Substitutions in a minibinder against shikimate kinase

The target is shikimate kinase from the FCB group of bacteria.

Target sequence: MSASDLDIPIFLTGFMATGKTHVGRLLARHLQRDFADTDDMISERAGKAIPEIFSQDGEDAFRQWERDCVEDAAYRGHVVVALGGGAIAQPENLKTIRQAGALLVCLSADVETILERVARRNDRPLLAGLSCEEKRAKIESILEERAPFYAQADVTLASTSDSRPETMVQELLELMAERGLPTEPRR

Starting binder: QRRREARERFRRLLEEFIEAYREWKERRAQGADEEELEELWEQVRELFYELLKAADHDMLELLIKFAKQ

Modelled complex:
């Protein structure tokens, strides 16, 4: 069996600020695979920012774009894909990922780590209206709602305040090797 | 039902926010004075705050991503 037959798509899910995009780019670089972010794919194909899709076309249209982008990424093979945060909660997307034989990886983080990263990355003018407690309560509620969907991942990596993306990539590569998946570039 | 109604209300509020944000950008590019720009930006901030309060879980993440642009 050639190692290229095992170059399955790798999908990263998880809440915002868990490092999906950064870990995904590093992993793709190591494996010499393409990298895709489904929110970027959606925005590029629609020709407008995601808030404009929601306001002008509605949520159903956004979810159809999302389904199409997930299908395209899964069908390509040889790709590392960062999913938009809500994509895993859509049953058709999970089905597509499974039918492609992809590895589904969840990056998890506790509420404190998410809050620290959200605060660190804000320029503050637009988010100044929410107190820390309001932000915490909203994040906790989202994580509780999404927990059963994140639990369906094949692999879960914990992201803590001390985690480095490079270390997380190394950990993921070790877990892939344990599953018999290639961890080195192919020709 | 209630989720559908909340989503429609959020969609209208989002449209108001996008319009306010675009107006602020246009007036800034046209050289409007500082006082006008501050009033327009305050409206943008107030609408964004209302969006954050009204957002369901999927939309909260998207709004935060938008705010970082």
């Amino acid at each position: 069996m050639s190692a290229s037959d095992l170059d399955i798509p790798i999908f990263l899910t998880g809440f915002m600020a868990t490092g999906k995009t950064h870990v995904g780019r590093l992993l793709a670089r190591h494996l010499q695979r393409d990298f895709a972010d489904t929110d970027d794919m959606i925005s590029e194909r629609a020709g407008k920012a995601i808030p404009e899709i929601f306001s002008q076309d509605g949520e159903d249209a956004f979810r159809q774009w999302e389904r199409d982008c997930v299908e395209d990424a899964a069908y390509r093979g040889h790709v590392v894909v960062a999913l938009g945060g809500g994509a895993i909660a859509q049953p058709e997307n999970l089905k597509t990922i499974r039918q492609a034989g992809a590895l589904l990886v969840c990056l998890s983080a506790d509420v404190e780590t998410i809050l620290e990263r959200v605060a660190r990355r804000n320029d503050r003018p637009l988010l100044a209206g929410l107190s820390c407690e309001e932000k915490r309560a909203k994040i906790e509620s989202i994580l509780e709602e999404r927990a059963p969907f994140y639990a369906q991942a094949d692999v879960t990596l914990a992201s803590t305040s001390d985690s480095r993306p490079e270390t997380m990539v190394q950990e993921l590569l070790e877990l892939m090797a344990e599953r018999g998946l290639p961890t080195e570039p192919r020709r | 039902q209630r989720r559908r109604e909340a989503r429609e209300r959020f969609r209208r509020l989002l449209e108001e926010f996008i319009e306010a944000y675009r107006e602020w950008k246009e007036r800034r590019a046209q050289g409007a004075d500082e006082e006008e720009l501050e009033e327009l930006w305050e409206q943008v901030r107030e609408l964004f705050y209302e969006l954050l309060k009204a957002a369901d879980h999927d939309m909260l993440e998207l709004l935060i991503k938008f705010a970082k642009q």

All structures and binding outcomes here come from computed models of the complex, and none has been measured.

Mutant 1. Versus the parent, here the starting binder, lysine 68 to arginine is predicted to bind about equally well. Near the end of helix 3, the lysine only grazes target Met16, Val118 and Asn122. Arginine keeps the charge and rests more fully against the first two, with no clear benefit, so the lysine stays.

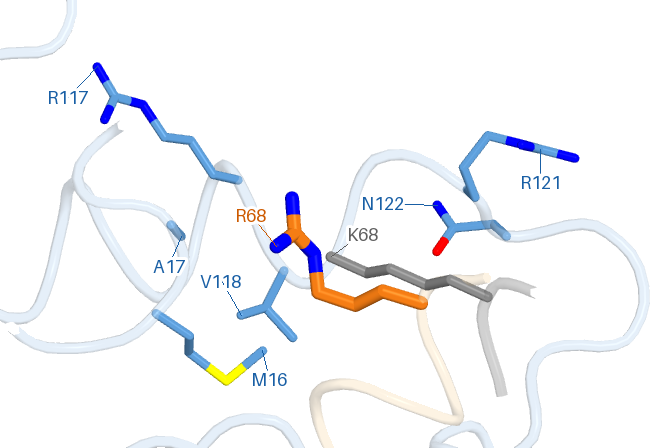
Lysine 68 to arginine near target Met16 and Val118, with the old side chain gray, the new one orange and target residues blue. Here and below, any dashes link polar atoms that lie close in one sampled model; the discussion ignores those that don't recur across predictions.

Mutant 2. Leucine 62 to methionine pushes predicted binding upward. This helix 3 side chain keeps its contact with target Phe54 and trades Ile50 for Pro51, while binder Arg11, Met59 and Glu61 gain contacts. The longer, flexible methionine probably fits this hydrophobic patch more comfortably. This becomes the parent.

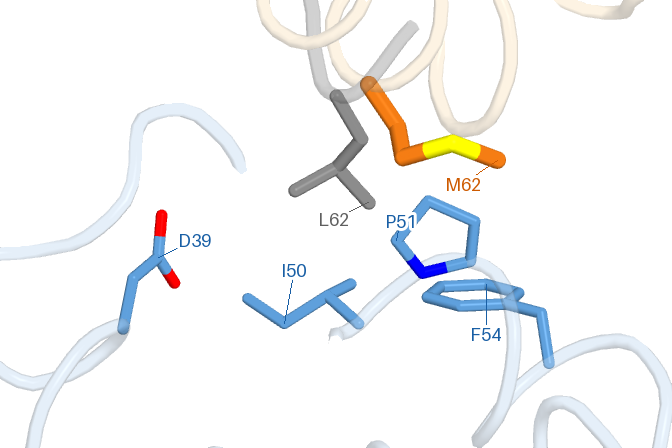
Leucine 62 to methionine beside target Ile50, Pro51 and Phe54.

Mutant 3. For glutamate 61 to arginine with alanine 67 to leucine, both in helix 3, the computed result is much weaker binding. No reliable bound arrangement emerges. In the parent, Glu61 forms a salt bridge with target Arg146, hydrogen bonds to the Met16 backbone and lies against Phe15 and Gly85. Binder Ala67 sits against target Leu126 and Leu127. Charge reversal, crowding or both could be responsible.

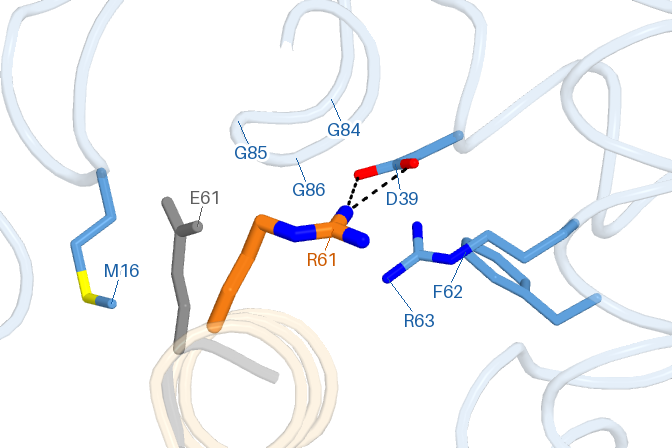
Glutamate 61 to arginine near target Met16, Arg63 and Gly85.

Mutant 4. Against the parent, isoleucine 64 to valine is predicted to bind far worse. Both side chains touch target Met16 and Val118 from helix 3. Valine is one carbon smaller and may fill the space less well, and binder Arg7 loses its salt bridge with target Glu59. Other contacts are gained, though, so the size of the drop is hard to explain.

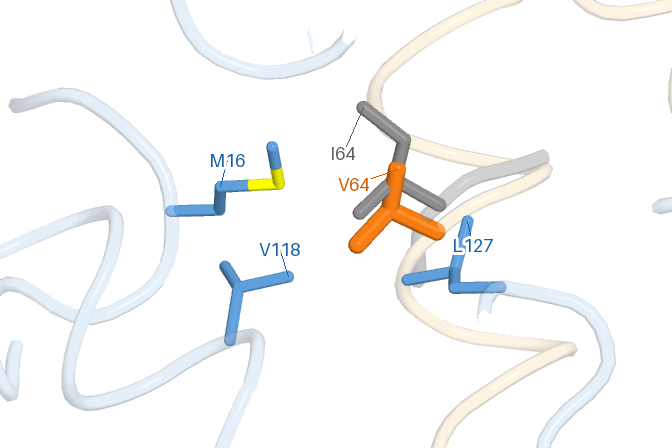
Isoleucine 64 to valine among target Met16, Val118 and Leu127.

Mutant 5. Tyrosine 49 to lysine lowers modelled binding. The ring extends from helix 2 onto target Gly129 and Leu130, whereas lysine finds no lasting partner. Losing that cover over the target loop may contribute.

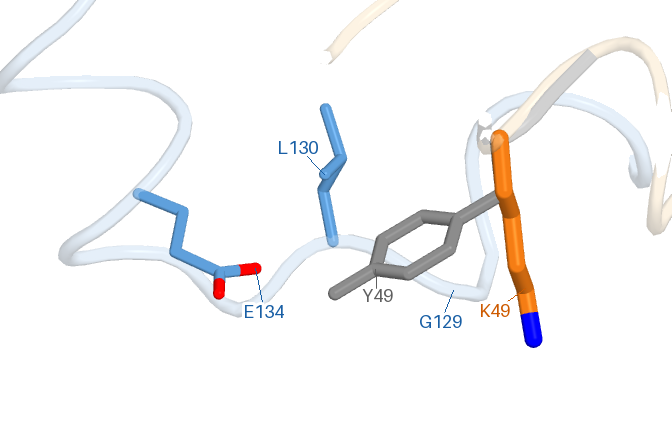
Tyrosine 49 to lysine near target Gly129, Leu130 and Glu134.

Mutant 6. The prediction for lysine 68 to glutamate is weaker binding. The position gives up its packing on target Met16 for a backbone hydrogen bond with Arg124. Binder Tyr49 gains a hydrogen bond too, but Tyr49, Glu61 and Ile64 each lose a packing contact, suggesting that the disturbance spreads.

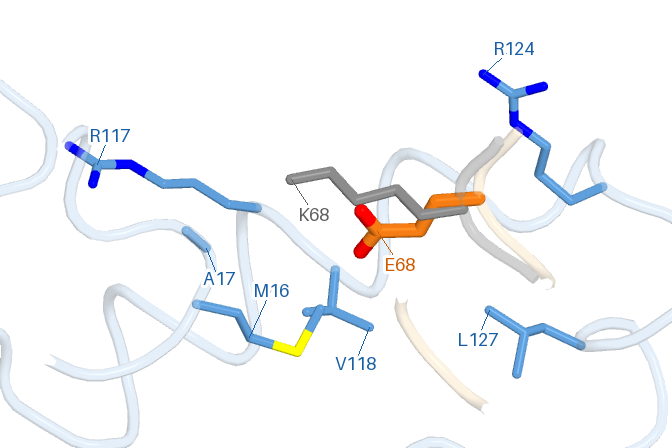
Lysine 68 to glutamate near target Met16, Val118 and Arg124.

Mutant 7. Compared with the parent, histidine 57 to aspartate is expected to bind worse. At the start of helix 3, histidine hydrogen bonds to target Ser141 and Glu145 and lies against Ile142. Aspartate loses all of this and puts a negative charge beside Glu145, where it is probably repelled.

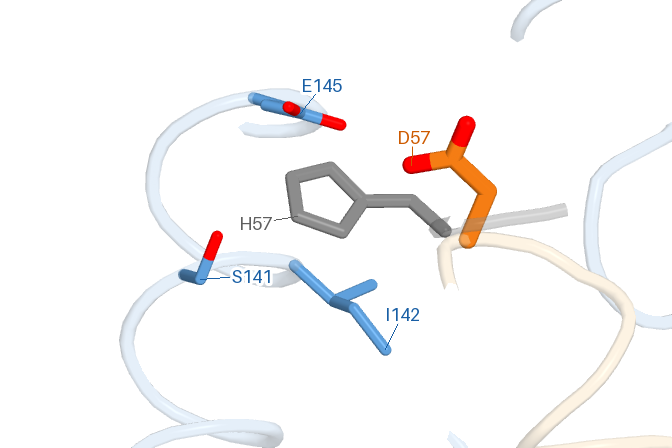
Histidine 57 to aspartate facing target Ser141, Ile142 and Glu145.

Mutant 8. Leucine 14 to methionine sends predicted binding down. From helix 1, leucine touches target Pro51, Phe54 and Ser55, and methionine keeps all but Phe54. The same swap helps at binder position 62, but here the branched shape seems better at reaching the ring.

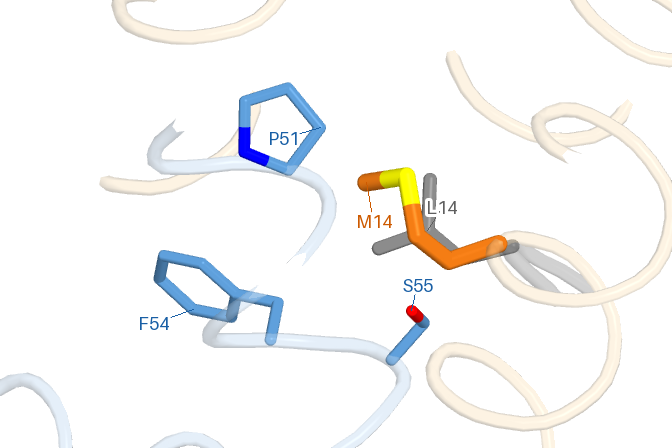
Leucine 14 to methionine beside target Pro51, Phe54 and Ser55.

Mutant 9. Arginine 7 to phenylalanine gives weaker computed binding. This helix 1 arginine forms a salt bridge with target Glu59. The uncharged ring only brushes that residue, so the lost charge pairing is the likely cost.

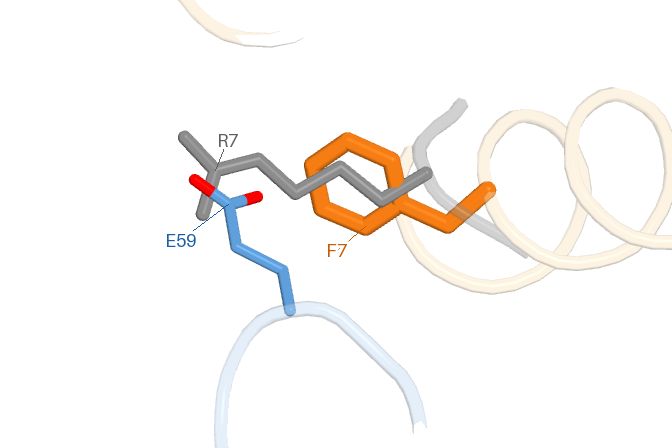
Arginine 7 to phenylalanine near target Glu59.

Mutant 10. Relative to the parent, leucine 14 to methionine with lysine 68 to arginine is predicted to bind worse. Binder Met14 again misses target Phe54, while binder Arg68 stays on target Met16 but approaches the like charge of Arg121. Since Met14 alone is unfavorable, it may be enough to explain the result.

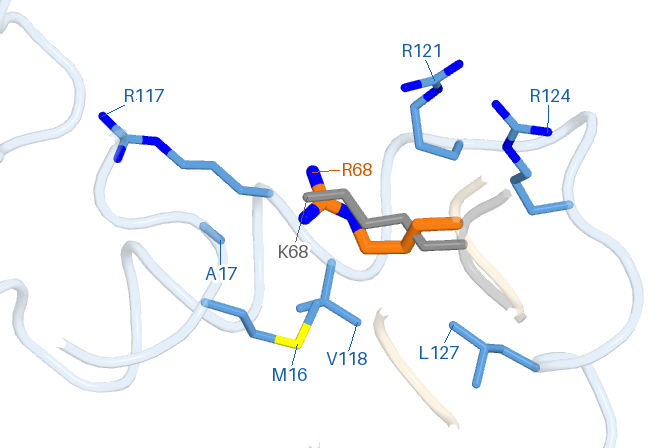
Lysine 68 to arginine near target Met16 and Arg121.

Mutant 11. Arginine 11 to histidine drives modelled binding sharply downward, leaving no dependable placement for the binder. Arginine reaches from helix 1 to hydrogen bond with the backbone of target Ser55 and Gln56, and also touches Gly58. Histidine is probably too short to reproduce these bonds.

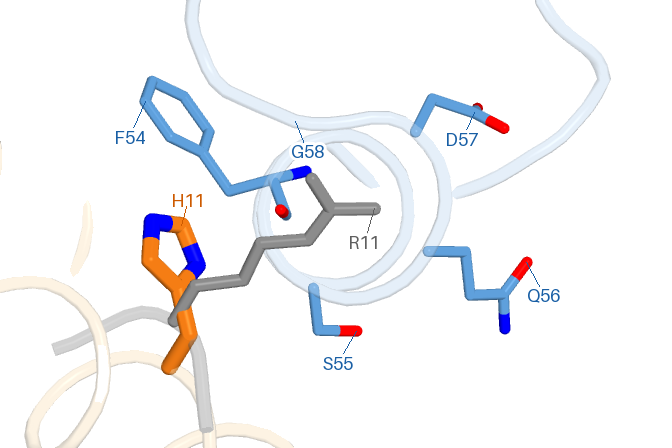
Arginine 11 to histidine beside target Ser55, Gln56 and Gly58.

Mutant 12. For glutamate 61 to asparagine, the calculation gives much weaker binding. Once more the complex cannot be placed with confidence, and this time position 61 is the only change. Asparagine is shorter and neutral, so it cannot form the salt bridge with target Arg146. Together with mutant 3, this suggests that the site needs glutamate's charge, its reach or both.

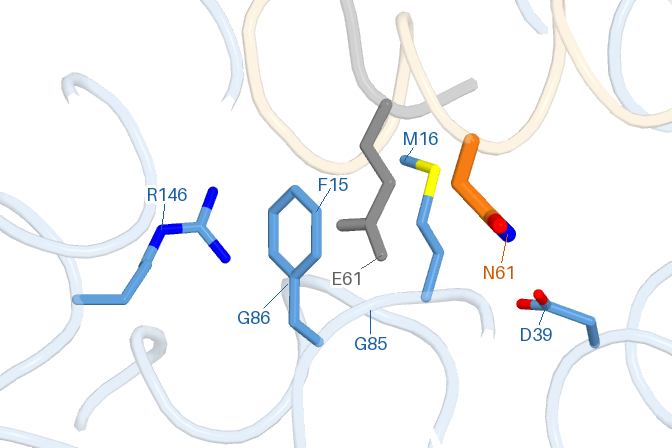
Glutamate 61 to asparagine near target Phe15, Met16, Gly85 and Arg146.

Mutant 13. Versus the parent, arginine 7 to lysine with tyrosine 49 to arginine is expected to bind about as well. Binder Lys7 preserves the salt bridge with target Glu59, which fits the idea that charge matters there. Binder Arg49 only skims target Gly129, so the tyrosine's packing is not indispensable in this combination. The contacts do not explain why this fares better than mutant 5. Neither substitution is kept.

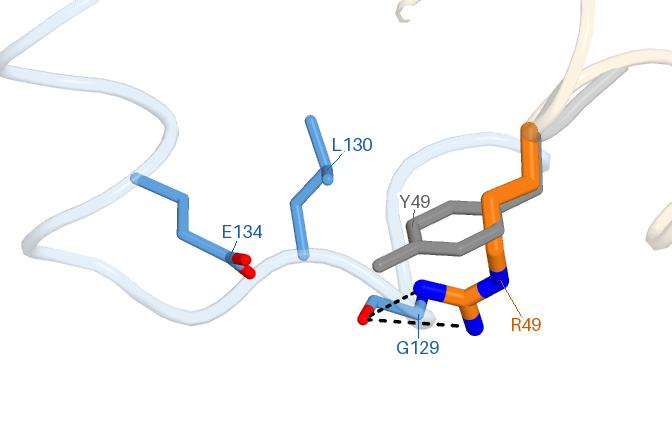
Tyrosine 49 to arginine near target Gly129, Leu130 and Glu134.

Mutant 14. Arginine 45 to glutamine with isoleucine 64 to valine reduces predicted binding. In helix 2, the arginine has no lasting target contact, while glutamine hydrogen bonds to the backbone of target Pro125. Binder Val64 still touches target Met16 and Val118, but binder His57 loses hold of target Ser141. The drop is smaller than with valine alone, so Gln45 may partly compensate.

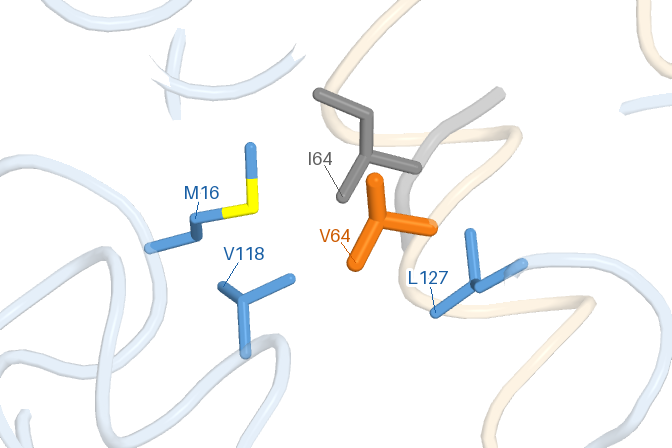
Isoleucine 64 to valine next to target Met16, Val118 and Leu127.

Mutant 15. Computed for glutamate 15 to alanine with methionine 59 to glutamine: much tighter binding. In helix 1, position 15 just grazes target Ser55 either way. In helix 3, Met59 lies against target Phe54 and Glu59, whereas glutamine leaves the ring and hydrogen bonds to Glu59. Binder Arg7 adds a salt bridge with target Asp60, although binder Glu61 loses its bond to the target Met16 backbone. A polar partner for this acidic patch and one fewer negative charge on the binder could both help, but neither substitution is tested alone. Both go into the new parent.

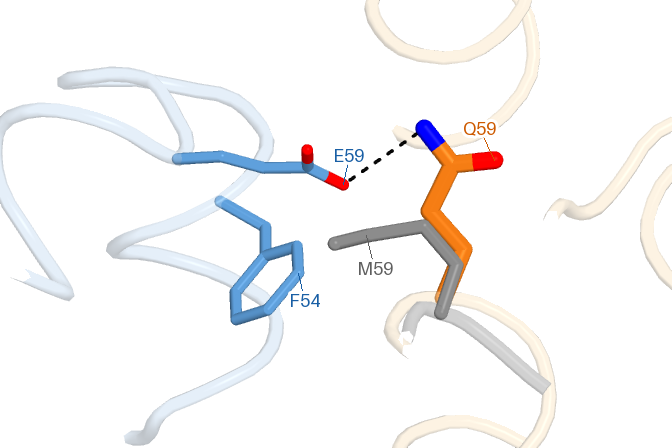
Methionine 59 to glutamine beside target Phe54 and Glu59.

Mutant 16. Against this parent, arginine 22 to tyrosine with methionine 62 to tyrosine is predicted to bind worse. Position 22, in helix 1, goes from no stable contact to brushing target Glu52. Binder Tyr62 hydrogen bonds to target Asp39 and touches Ile50, Phe54 and Phe62, but loses Pro51. Binder Phe17 and Phe66 also lose contact with target Leu126 and Pro51, respectively. The bulky ring at 62 may displace neighboring packing, though position 22 could share the cost.

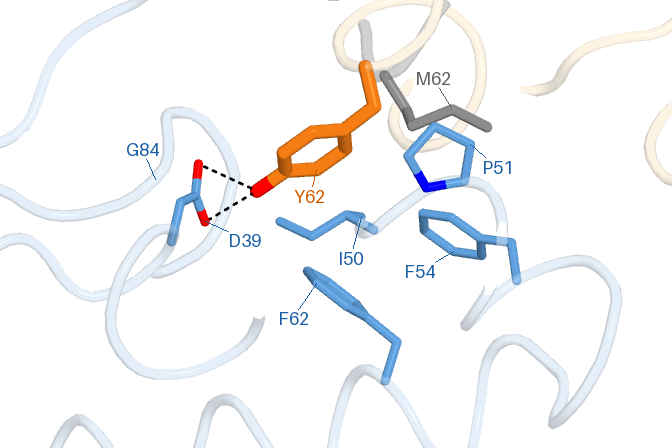
Methionine 62 to tyrosine among target Asp39, Ile50, Pro51, Phe54 and Phe62.

The best design overall is mutant 15, which carries Ala15, Gln59 and Met62 and is predicted to bind far better than the starting binder.

Final binder: QRRREARERFRRLLAEFIEAYREWKERRAQGADEEELEELWEQVRELFYELLKAADHDQLEMLIKFAKQ

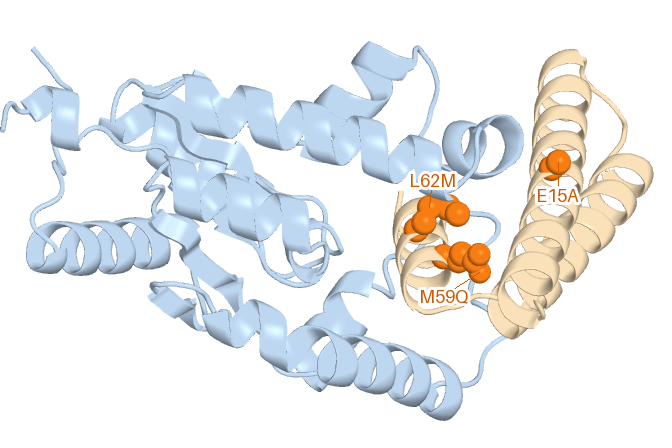
The final complex, with the target pale blue, the binder pale orange and side chains that differ from the start as orange spheres.

For this target, the predictions favor keeping binder Glu61 paired with target Arg146, binder Arg11 on the target Ser55 and Gln56 backbone, and binder Ile64 against target Met16 and Val118. These are the positions where single substitutions cost most. They also favor histidine at 57 facing target Ser141 and Glu145, a positive charge at 7 facing target Glu59, and leucine at 14 and methionine at 62 around target Phe54. Glutamine at 59 and alanine at 15 are supported as a pair. Tyrosine is a sound choice at 49, and either lysine or arginine suits 68.

The models argue against shortening the side chains at 11, 61 and 64, removing the charge at 7 or 61, and placing acids at 57 or 68. Extra bulk at 62 also calls for caution, since new contacts there may come at the expense of packing nearby.